# Antibody variants against a polymerase nucleotidyl transferase domain protein

The target is a polymerase nucleotidyl transferase domain-containing protein from Aminivibrio.

Target sequence: MTAQRPVEDKKTIFATLETVRNDLSTLGVVSIGLFGSFARGEQNDESDVDLLVEFEEEKRTFDNFMDLAFLLESLFGRKVEIITPEAMSPYILPTVLKEVELFHVAA

Starting antibody Fv, with VH and VL each numbered sequentially: VH: EVQLVESGGGLVQPGGSLRLSCAASGFTKDVHLLHWVRQSPGKGLEWVARIFRVGQITRYADSVKGRFTISADTSKNTAYLQMNSLRAEDTAIYYCSRLPPSKSGDSSYWGQGTLVTVSS VL: DIQMTQSPILLSASVGDRVTITCRASQDISNDLAWYQQRTNGSPRLLIYSASNLQSGVPSRFSGSRSGTDFTLTISSLQPEDIADYYCQQDLGLPLTFGAGTKVEIK

Backbone model:
Amino acid sequence: MTAQRPVEDKKTIFATLETVRNDLSTLGVVSIGLFGSFARGEQNDESDVDLLVEFEEEKRTFDNFMDLAFLLESLFGRKVEIITPEAMSPYILPTVLKEVELFHVAA
Amino acid sequence: EVQLVESGGGLVQPGGSLRLSCAASGFTKDVHLLHWVRQSPGKGLEWVARIFRVGQITRYADSVKGRFTISADTSKNTAYLQMNSLRAEDTAIYYCSRLPPSKSGDSSYWGQGTLVTVSS
Amino acid sequence: DIQMTQSPILLSASVGDRVTITCRASQDISNDLAWYQQRTNGSPRLLIYSASNLQSGVPSRFSGSRSGTDFTLTISSLQPEDIADYYCQQDLGLPLTFGAGTKVEIK
């Protein structure tokens, strides 16, 4: 694997996700929602990539969660913050849902 | 098309080491997962290890943890299985395989296999 | 670990017979089940994916079905070229696990 320059925008993030659909499916990912500064176009060189990830229930495991985080960090060249809908604060979730942009693995 | 060719098998004494290679062609070079699966008369088909080539993210069967290391060369379409502290029960035909999720409908690919014999 | 209990171990049948091989998973694995054929001195060949979907290039006499945790491979009319070992495999989680195999022979 060649070292990657950090992704600069959401267009690049989604193009990158397109290249790894089978890897995402192997880890049980149903969808990835981009939110936070990258979704709003407010990212800078220090911004993390904030992701709302839905897993298949039986594949929502610590190992798959960690393997996904490392996979995406290697691909994006940035720290990735992953949260599931089940773990997200009900206080924060409505704000996230207003801005989230979804990538569907099966689509 | 993905084509997988294993090599590096042979006869080795217990406690010895071997390095298996898996040469791939037609492999989508940025993101493909690869497995090693072995087959023996006593245990049948047994999963050994998985690698995501991106980030070299590895998982191992309990029976080989600490003894075997799967890796990939990002400049080549080649993966490796370094096998250390070999035991008689490691005797098997070793396959490298591309096994996409069964739900995907994508083809699976297996190499021809390479025989590892661990005998004193 | 998910155990795959396959039966029978040996199946002797005549050309033209309908033959049935079963696998039972030790837990719910959804449709994350594949069937492989392995001829003498050959590598495994995928026959059925996602429990019931016929792989491209596999003869239509092969079919798969699921009832709960019980999975069935059926050959509707056994042919001489179907002499082989057959394996089920789950990919819900690691370790990937296989049934012990069924040898099919002509009596």

All structures here are computer models, and their effects on binding are predicted rather than measured.

## The heavy-chain loops and VL CDR-L3

What happens when VH H32→A, I57→V and P101→S are combined with VL L92→Y? Predicted binding is greatly reduced from the start. No reliable pose emerges, so the new contacts are unknown. In the starting design, VH I57 in CDR-H2 rests on target D67, F70 and L71, and VH P101 in CDR-H3 on target S25 and T26. VH H32 grazes target D23, while VL L92 lies against target E58 and K59. Trimming side chains may loosen the fit, but no single change can be blamed.

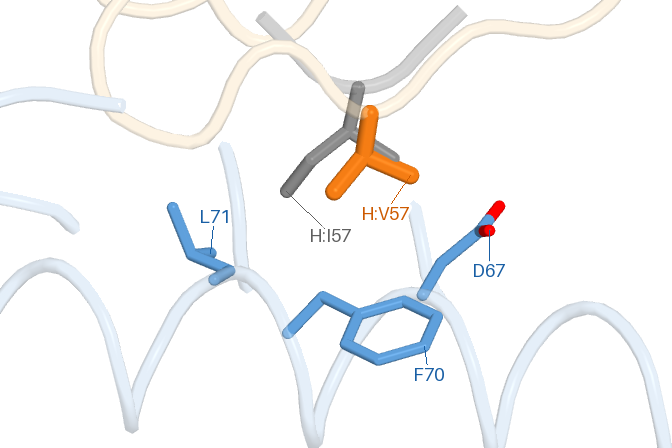
VH I57→V beside target D67, F70 and L71, with the old side chain gray, the new one orange and target residues blue. These views use one predicted model apiece and draw its polar contacts as dashes; the text goes by what most predictions agree on, which may be fewer bonds.

How do VH H32→Y, I57→N and S104→H fare with VL L92→I? This variant is also predicted to bind far worse than the start, and its placement is uncertain. VH H32 and S104 had only glancing contacts, with target D23 and N22 respectively. Asparagine at VH 57 would offer a polar amide to the greasy target F70 and L71, a plausible mismatch.

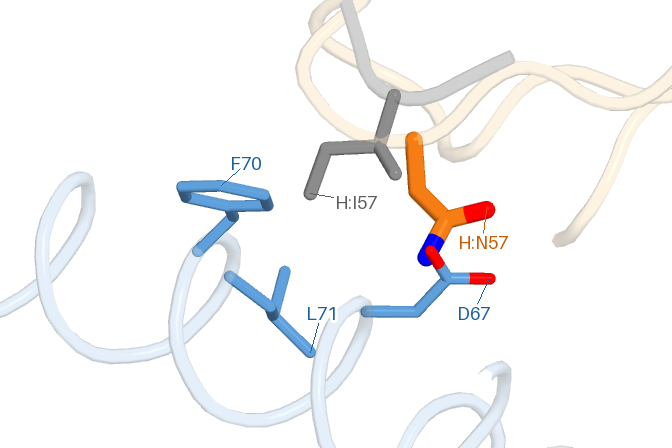
VH I57→N, laid onto the earlier pose, near target D67, F70 and L71.

What about VH R50→E with I57→N, both in CDR-H2? Computed binding goes down sharply, with no dependable pose. VH R50 forms a salt bridge with target D67, so glutamate would probably turn attraction into repulsion, just as the neighboring hydrophobic contact is weakened. The starting design stays in place.

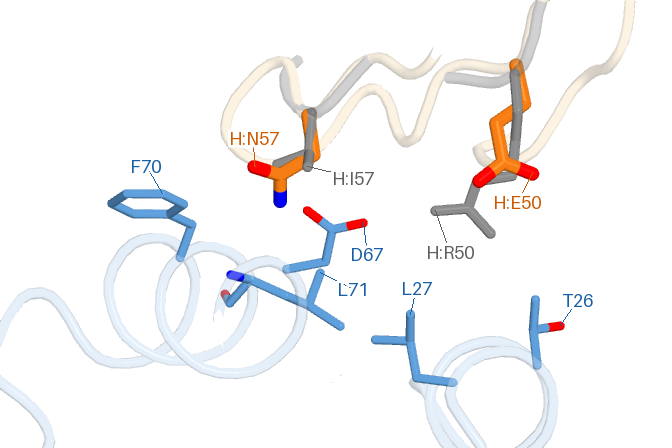
VH R50→E and I57→N, laid onto the earlier pose, with target T26, L27, D67, F70 and L71.

## CDR-H1 and CDR-L1

What follows from VH L33→F and VL D32→Y? Predicted binding is improved. VL D32 held a negative charge close to target E56, a loop residue that is also negative. Tyrosine instead hydrogen-bonds to E56 and lies against target E58 and K59. At VH 33, leucine touched target T26, whereas phenylalanine covers target N22 and D23 on the same helix.

Elsewhere, VL D28 no longer sits near the like charge of target E58, though VH K103 loses its salt bridge to target E56. Less repulsion and more aromatic packing probably both help. The pair is carried forward as the best design so far.

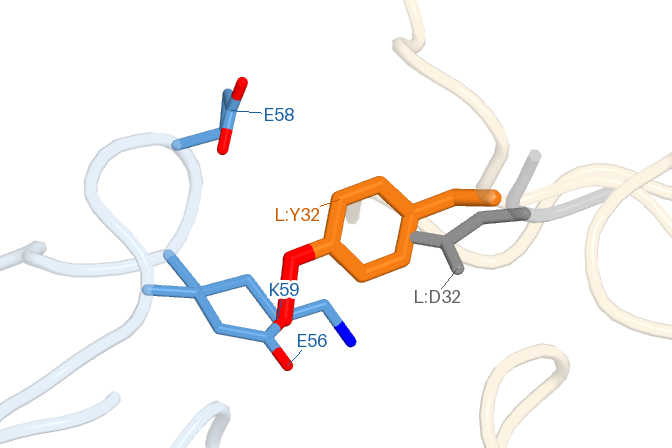
VL D32→Y with target E56, E58 and K59.

How does that design respond to VH R98→L and VL Y32→F? Predicted affinity is much lower, and the model finds no convincing pose. Phenylalanine lacks the hydroxyl with which VL Y32 can bond to target E56. VH R98 only brushed target N22, but an arginine at the base of CDR-H3 often supports the loop's shape, so either change could be responsible.

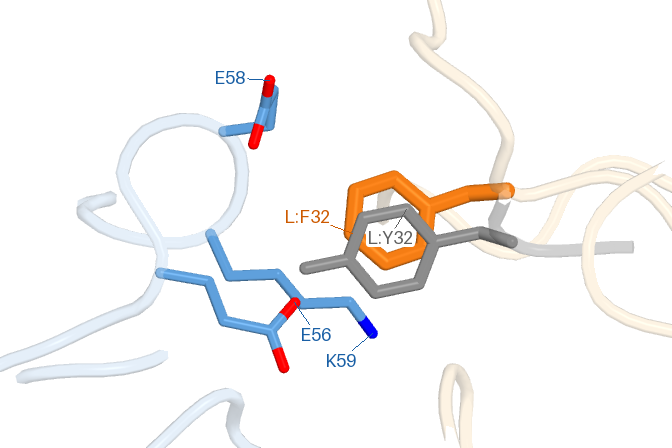
VL Y32→F beside target E56, E58 and K59.

And what of VL Y32→K with VL L92→Y? The variant is a far poorer predicted binder, again without a settled pose. Lysine might seem suited to target E56 and E58, but it gives up the ring that lay along target E58 and K59 and could repel K59. The bulkier residue at VL 92 faces the same spot, so the effects cannot be separated.

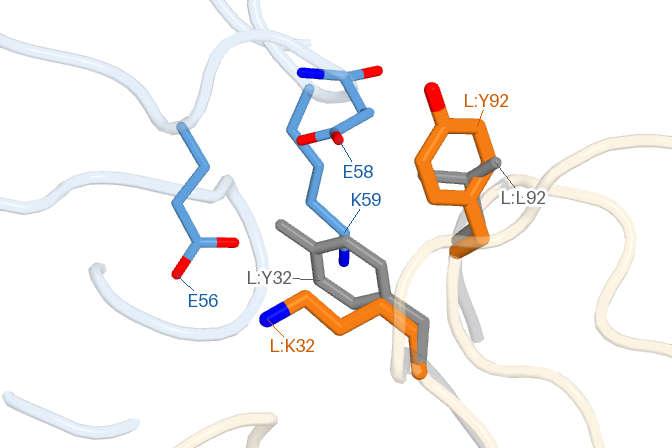
VL Y32→K and L92→Y, laid onto the earlier pose, near target E56, E58 and K59.

What comes of VH K29→S, F52→I and R53→M together with VL S30→W? Computed binding goes up. VL S30 hardly reached target E58, while the broad tryptophan ring packs against it. VH F52 had covered target D23, T26, L27 and L71, yet the smaller isoleucine only skims target D67 and L71. VH positions 29 and 53 make no steady contact before or after.

Meanwhile, VH H32 trades a bond to the backbone of target T19 for a hydrogen bond and packing with target D23, and VH F33 moves from target N22 toward T26. Shrinking VH 52 may let CDR-H1 settle differently on this helix, though no change is tested alone. The whole set joins the best design so far.

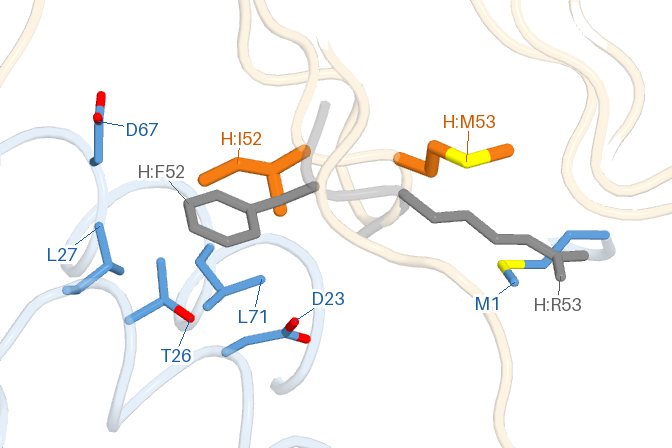
VH F52→I and R53→M with target M1, D23, T26, L27, D67 and L71.

## CDR-H2 and the light-chain contacts

What is the effect of VH G55→L and I57→L? Predicted binding is greatly reduced, and no trustworthy pose is found. VH G55 sits just within reach of target S74, where a side chain may crowd the helix or strain the CDR-H2 turn. Leucine at VH 57 remains hydrophobic but branches differently, which could alter the fit against target D67, F70 and L71.

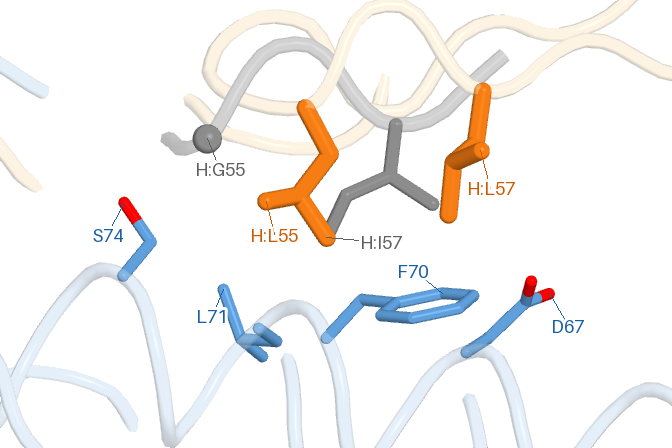
VH G55→L and I57→L near target D67, F70, L71 and S74.

How do VH I57→Y and R59→Y compare with the best design so far? They are predicted to bind much worse. VH R59 made salt bridges to target D63 and D67, packed on D63 and hydrogen-bonded to its backbone. Tyrosine keeps only packing and a hydrogen bond with D67. VH Y57 touches target F70 but no longer D67 or L71. New contacts form nearby, including VH I52 with target D67, but apparently cannot replace the charge pairing and close fit.

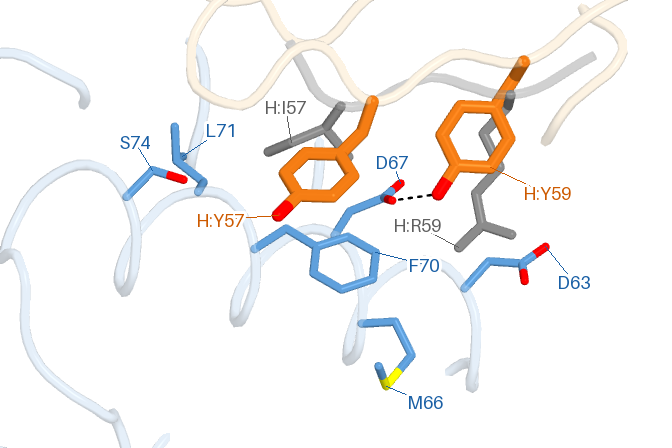
VH I57→Y and R59→Y with target D63, M66, D67, F70, L71 and S74.

What happens with VH I57→T and VL L92→Y? Predicted affinity is lower. VL Y92 preserves leucine's packing on target E58 and K59 and its backbone hydrogen bond to K59, and adds a bond to the backbone of E58. The smaller, more polar VH T57 keeps target D67 but lets go of F70 and L71. That lost hydrophobic contact is the likelier cause.

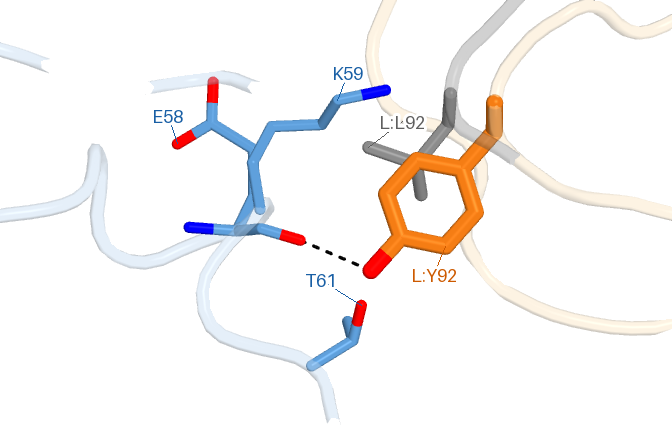
VL L92→Y beside target E58, K59 and T61.

Where do VH H32→N and G55→V lead when joined by VL Y32→H and L92→V? Computed binding goes down steeply. VH N32 retains histidine's contacts with target D23. VH V55 now presses on target L71 and S74, but VH V54 loses target L71 and L75, and VH I57 loses target D67.

VL Y32 had been hydrogen-bonding to both target E56 and E58 and packing on E58 and K59, whereas histidine holds only E58. VL V92 scarcely reaches target E58 and K59 and lacks leucine's backbone bond. Shorter light-chain side chains and a disturbed CDR-H2 may both contribute.

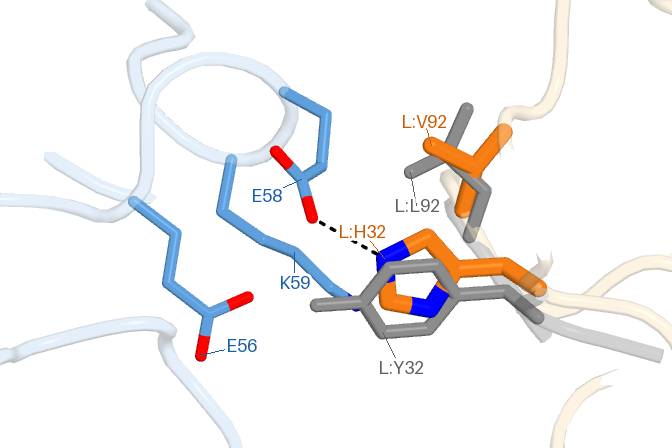
VL Y32→H and L92→V with target E56, E58 and K59.

## CDR-H1 and CDR-L2

What do VH V31→G and VL N53→S bring? This variant is a better predicted binder. VH V31 had no steady contact, while glycine comes lightly against target N22 and D23, and neighboring VH H32 gains a backbone hydrogen bond to D23. Glycine's small size and flexibility may let the loop approach the helix more closely.

VL 53 has no lasting contact in either form, so its role is unexplained. VH V54 loses target L71 and L75 here too, which suggests those contacts are dispensable. Both changes are carried into the best design so far.

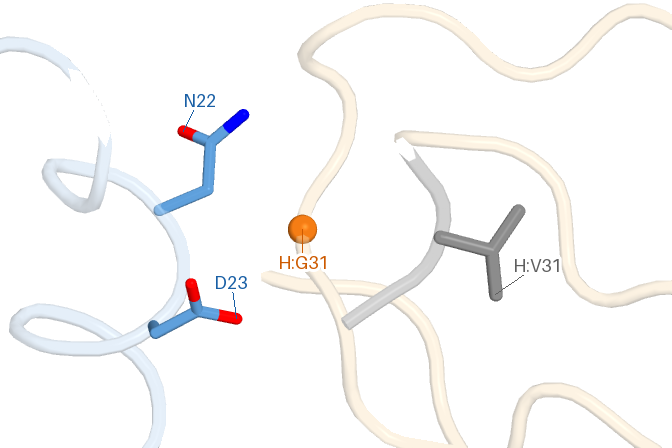
VH V31→G near target N22 and D23, with the old binder laid onto the new pose.

## Loops facing target N22–L27 and E56–S74

How does the design take VH R50→Q and VL L92→I? It is predicted to bind far worse, and its pose becomes uncertain. Neutral glutamine cannot reproduce the salt bridge from VH R50 to target D67. Isoleucine, branched close to the backbone, may also disturb VL L92's packing on target E58 and backbone bond to target K59.

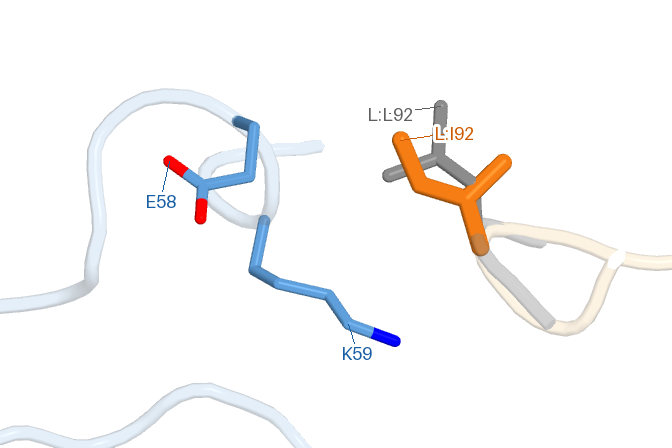
VL L92→I, laid onto the earlier pose, beside target E58 and K59.

What results from VH G31→Y, I57→N and R59→Y with VL W30→H? Predicted binding is sharply reduced. The pose shifts, and VH Y31 goes beyond glycine's light touch to pack on target N22 and D23 and hydrogen-bond to T26. VH N57 bonds to target D67 but abandons F70 and L71. VH Y59 only grazes target D63, with arginine's salt bridges gone. VL H30 still meets target E58, although VL Y32 loses its bond there. New hydrogen bonds seem a poor exchange for hydrophobic packing and charge pairs.

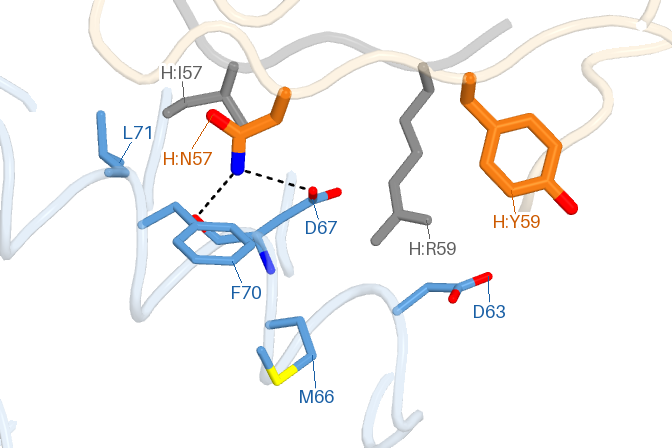
VH I57→N and R59→Y with target D63, M66, D67, F70 and L71.

What about VH G55→L paired with VL W30→F? Predicted affinity is far lower, with no reliable pose. Phenylalanine offers target E58 a smaller ring than tryptophan does. Leucine again replaces the glycine beside target S74, this time with VH I57 intact, which strengthens the suspicion that VH 55 tolerates bulk poorly.

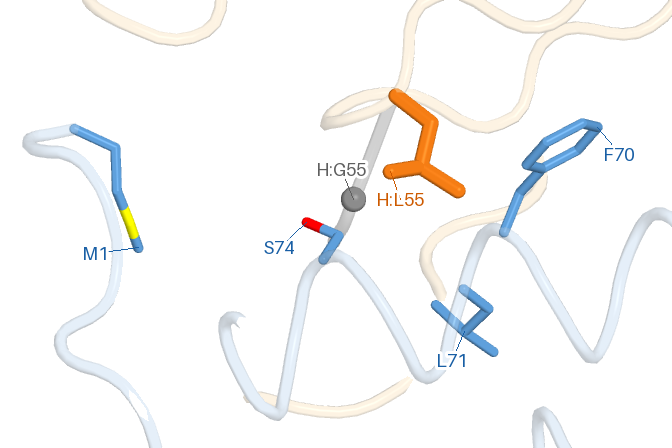
VH G55→L near target M1, F70, L71 and S74.

How do VH G55→D and VL L92→I perform? Computed binding goes down by a wide margin. Where glycine only brushed target S74, VH D55 hydrogen-bonds to the backbone of target L71. However, VH I57 loses target D67 and L71, and VH R59 loses its bond to the backbone of target D63. VL I92 keeps target E58 but drops the backbone bond to K59. As with valine, a side chain at VH 55 appears to gain contact at its neighbors' expense.

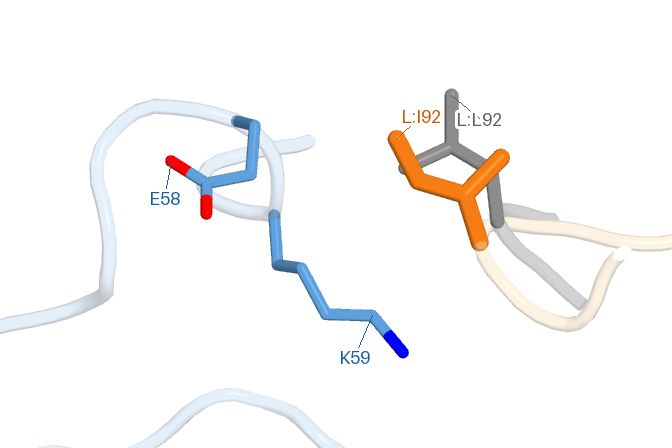
VL L92→I beside target E58 and K59.

What follows when VH G31→T, F33→L and I57→Y accompany VL L92→I? The result is a much poorer predicted binder. VH T31 skims target D23 but no longer N22. VH L33 keeps target D23 and T26 and adds a backbone bond to D23, but misses L27, which phenylalanine reached. VH H32 loses a hydrogen bond to target D23.

VH Y57 again retains only target F70, while VL I92 loses the backbone bond and hardly meets target E58 or K59. Extra packing by VH I52 and V54 apparently cannot offset such widespread loosening.

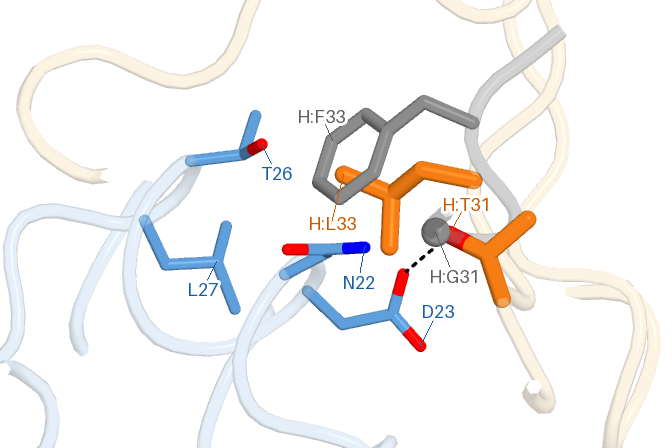
VH G31→T and F33→L with target N22, D23, T26 and L27.

What is the outcome of VH R59→G and VL Y32→D? The variant is predicted to bind far worse, and no clear pose is obtained. Glycine removes the side chain that paired with target D63 and D67. Aspartate replaces tyrosine's hydrogen bonds and packing with a negative charge near target E56 and E58. Both changes probably work against this acidic surface.

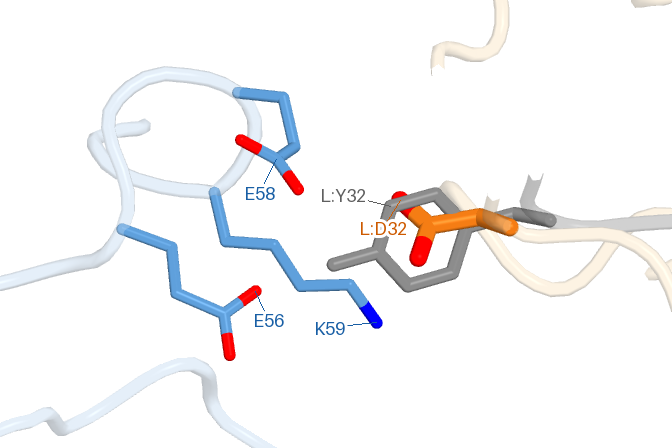
VL Y32→D near target E56, E58 and K59.

## What this target wants from a binder

The best design overall carries VH K29→S, V31→G, L33→F, F52→I and R53→M, with VL S30→W, D32→Y and N53→S. It is predicted to bind far better than the start, with a confidently modelled interface.

Final sequence: VH: EVQLVESGGGLVQPGGSLRLSCAASGFTSDGHFLHWVRQSPGKGLEWVARIIMVGQITRYADSVKGRFTISADTSKNTAYLQMNSLRAEDTAIYYCSRLPPSKSGDSSYWGQGTLVTVSS VL: DIQMTQSPILLSASVGDRVTITCRASQDIWNYLAWYQQRTNGSPRLLIYSASSLQSGVPSRFSGSRSGTDFTLTISSLQPEDIADYYCQQDLGLPLTFGAGTKVEIK

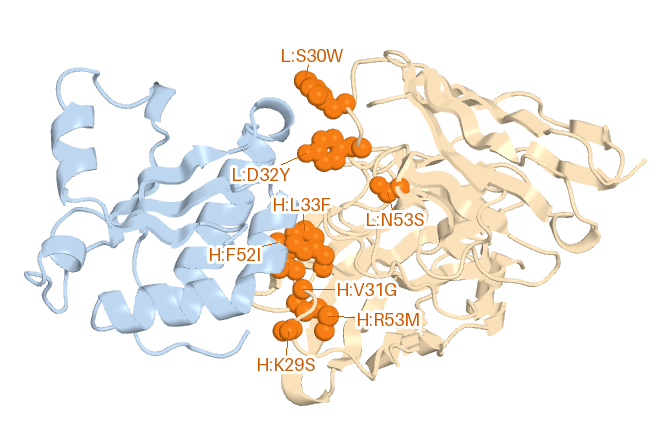
The final complex, with the target pale blue, the binder pale orange and side chains that differ from the start as orange spheres.

Because changes came in groups, individual preferences are inferences. Along the target helix from D63 to L75, the predictions favor arginines at VH 50 and 59 to pair with target D67 and D63, isoleucine at VH 57 to cover target F70 and L71, and glycine at VH 55. Every variant altering one of these has lower predicted affinity.

At target N22 to L27, they favor a close-fitting CDR-H1, with glycine at VH 31, a hydrogen-bonding side chain such as histidine at VH 32, and phenylalanine at VH 33. In the final model, the backbone of VH S29 also bonds to target N22.

Around target E56, E58 and K59, they favor tryptophan at VL 30, tyrosine at VL 32 for both its ring and its hydroxyl, and leucine at VL 92 with its backbone bond to K59. VH K103 again forms its salt bridge with target E56 in the final model.

The predictions argue against acidic side chains facing the target's acidic patches, added bulk at VH 55, isoleucine or valine at VL 92, and new hydrogen bonds gained at the cost of salt bridges or hydrophobic packing.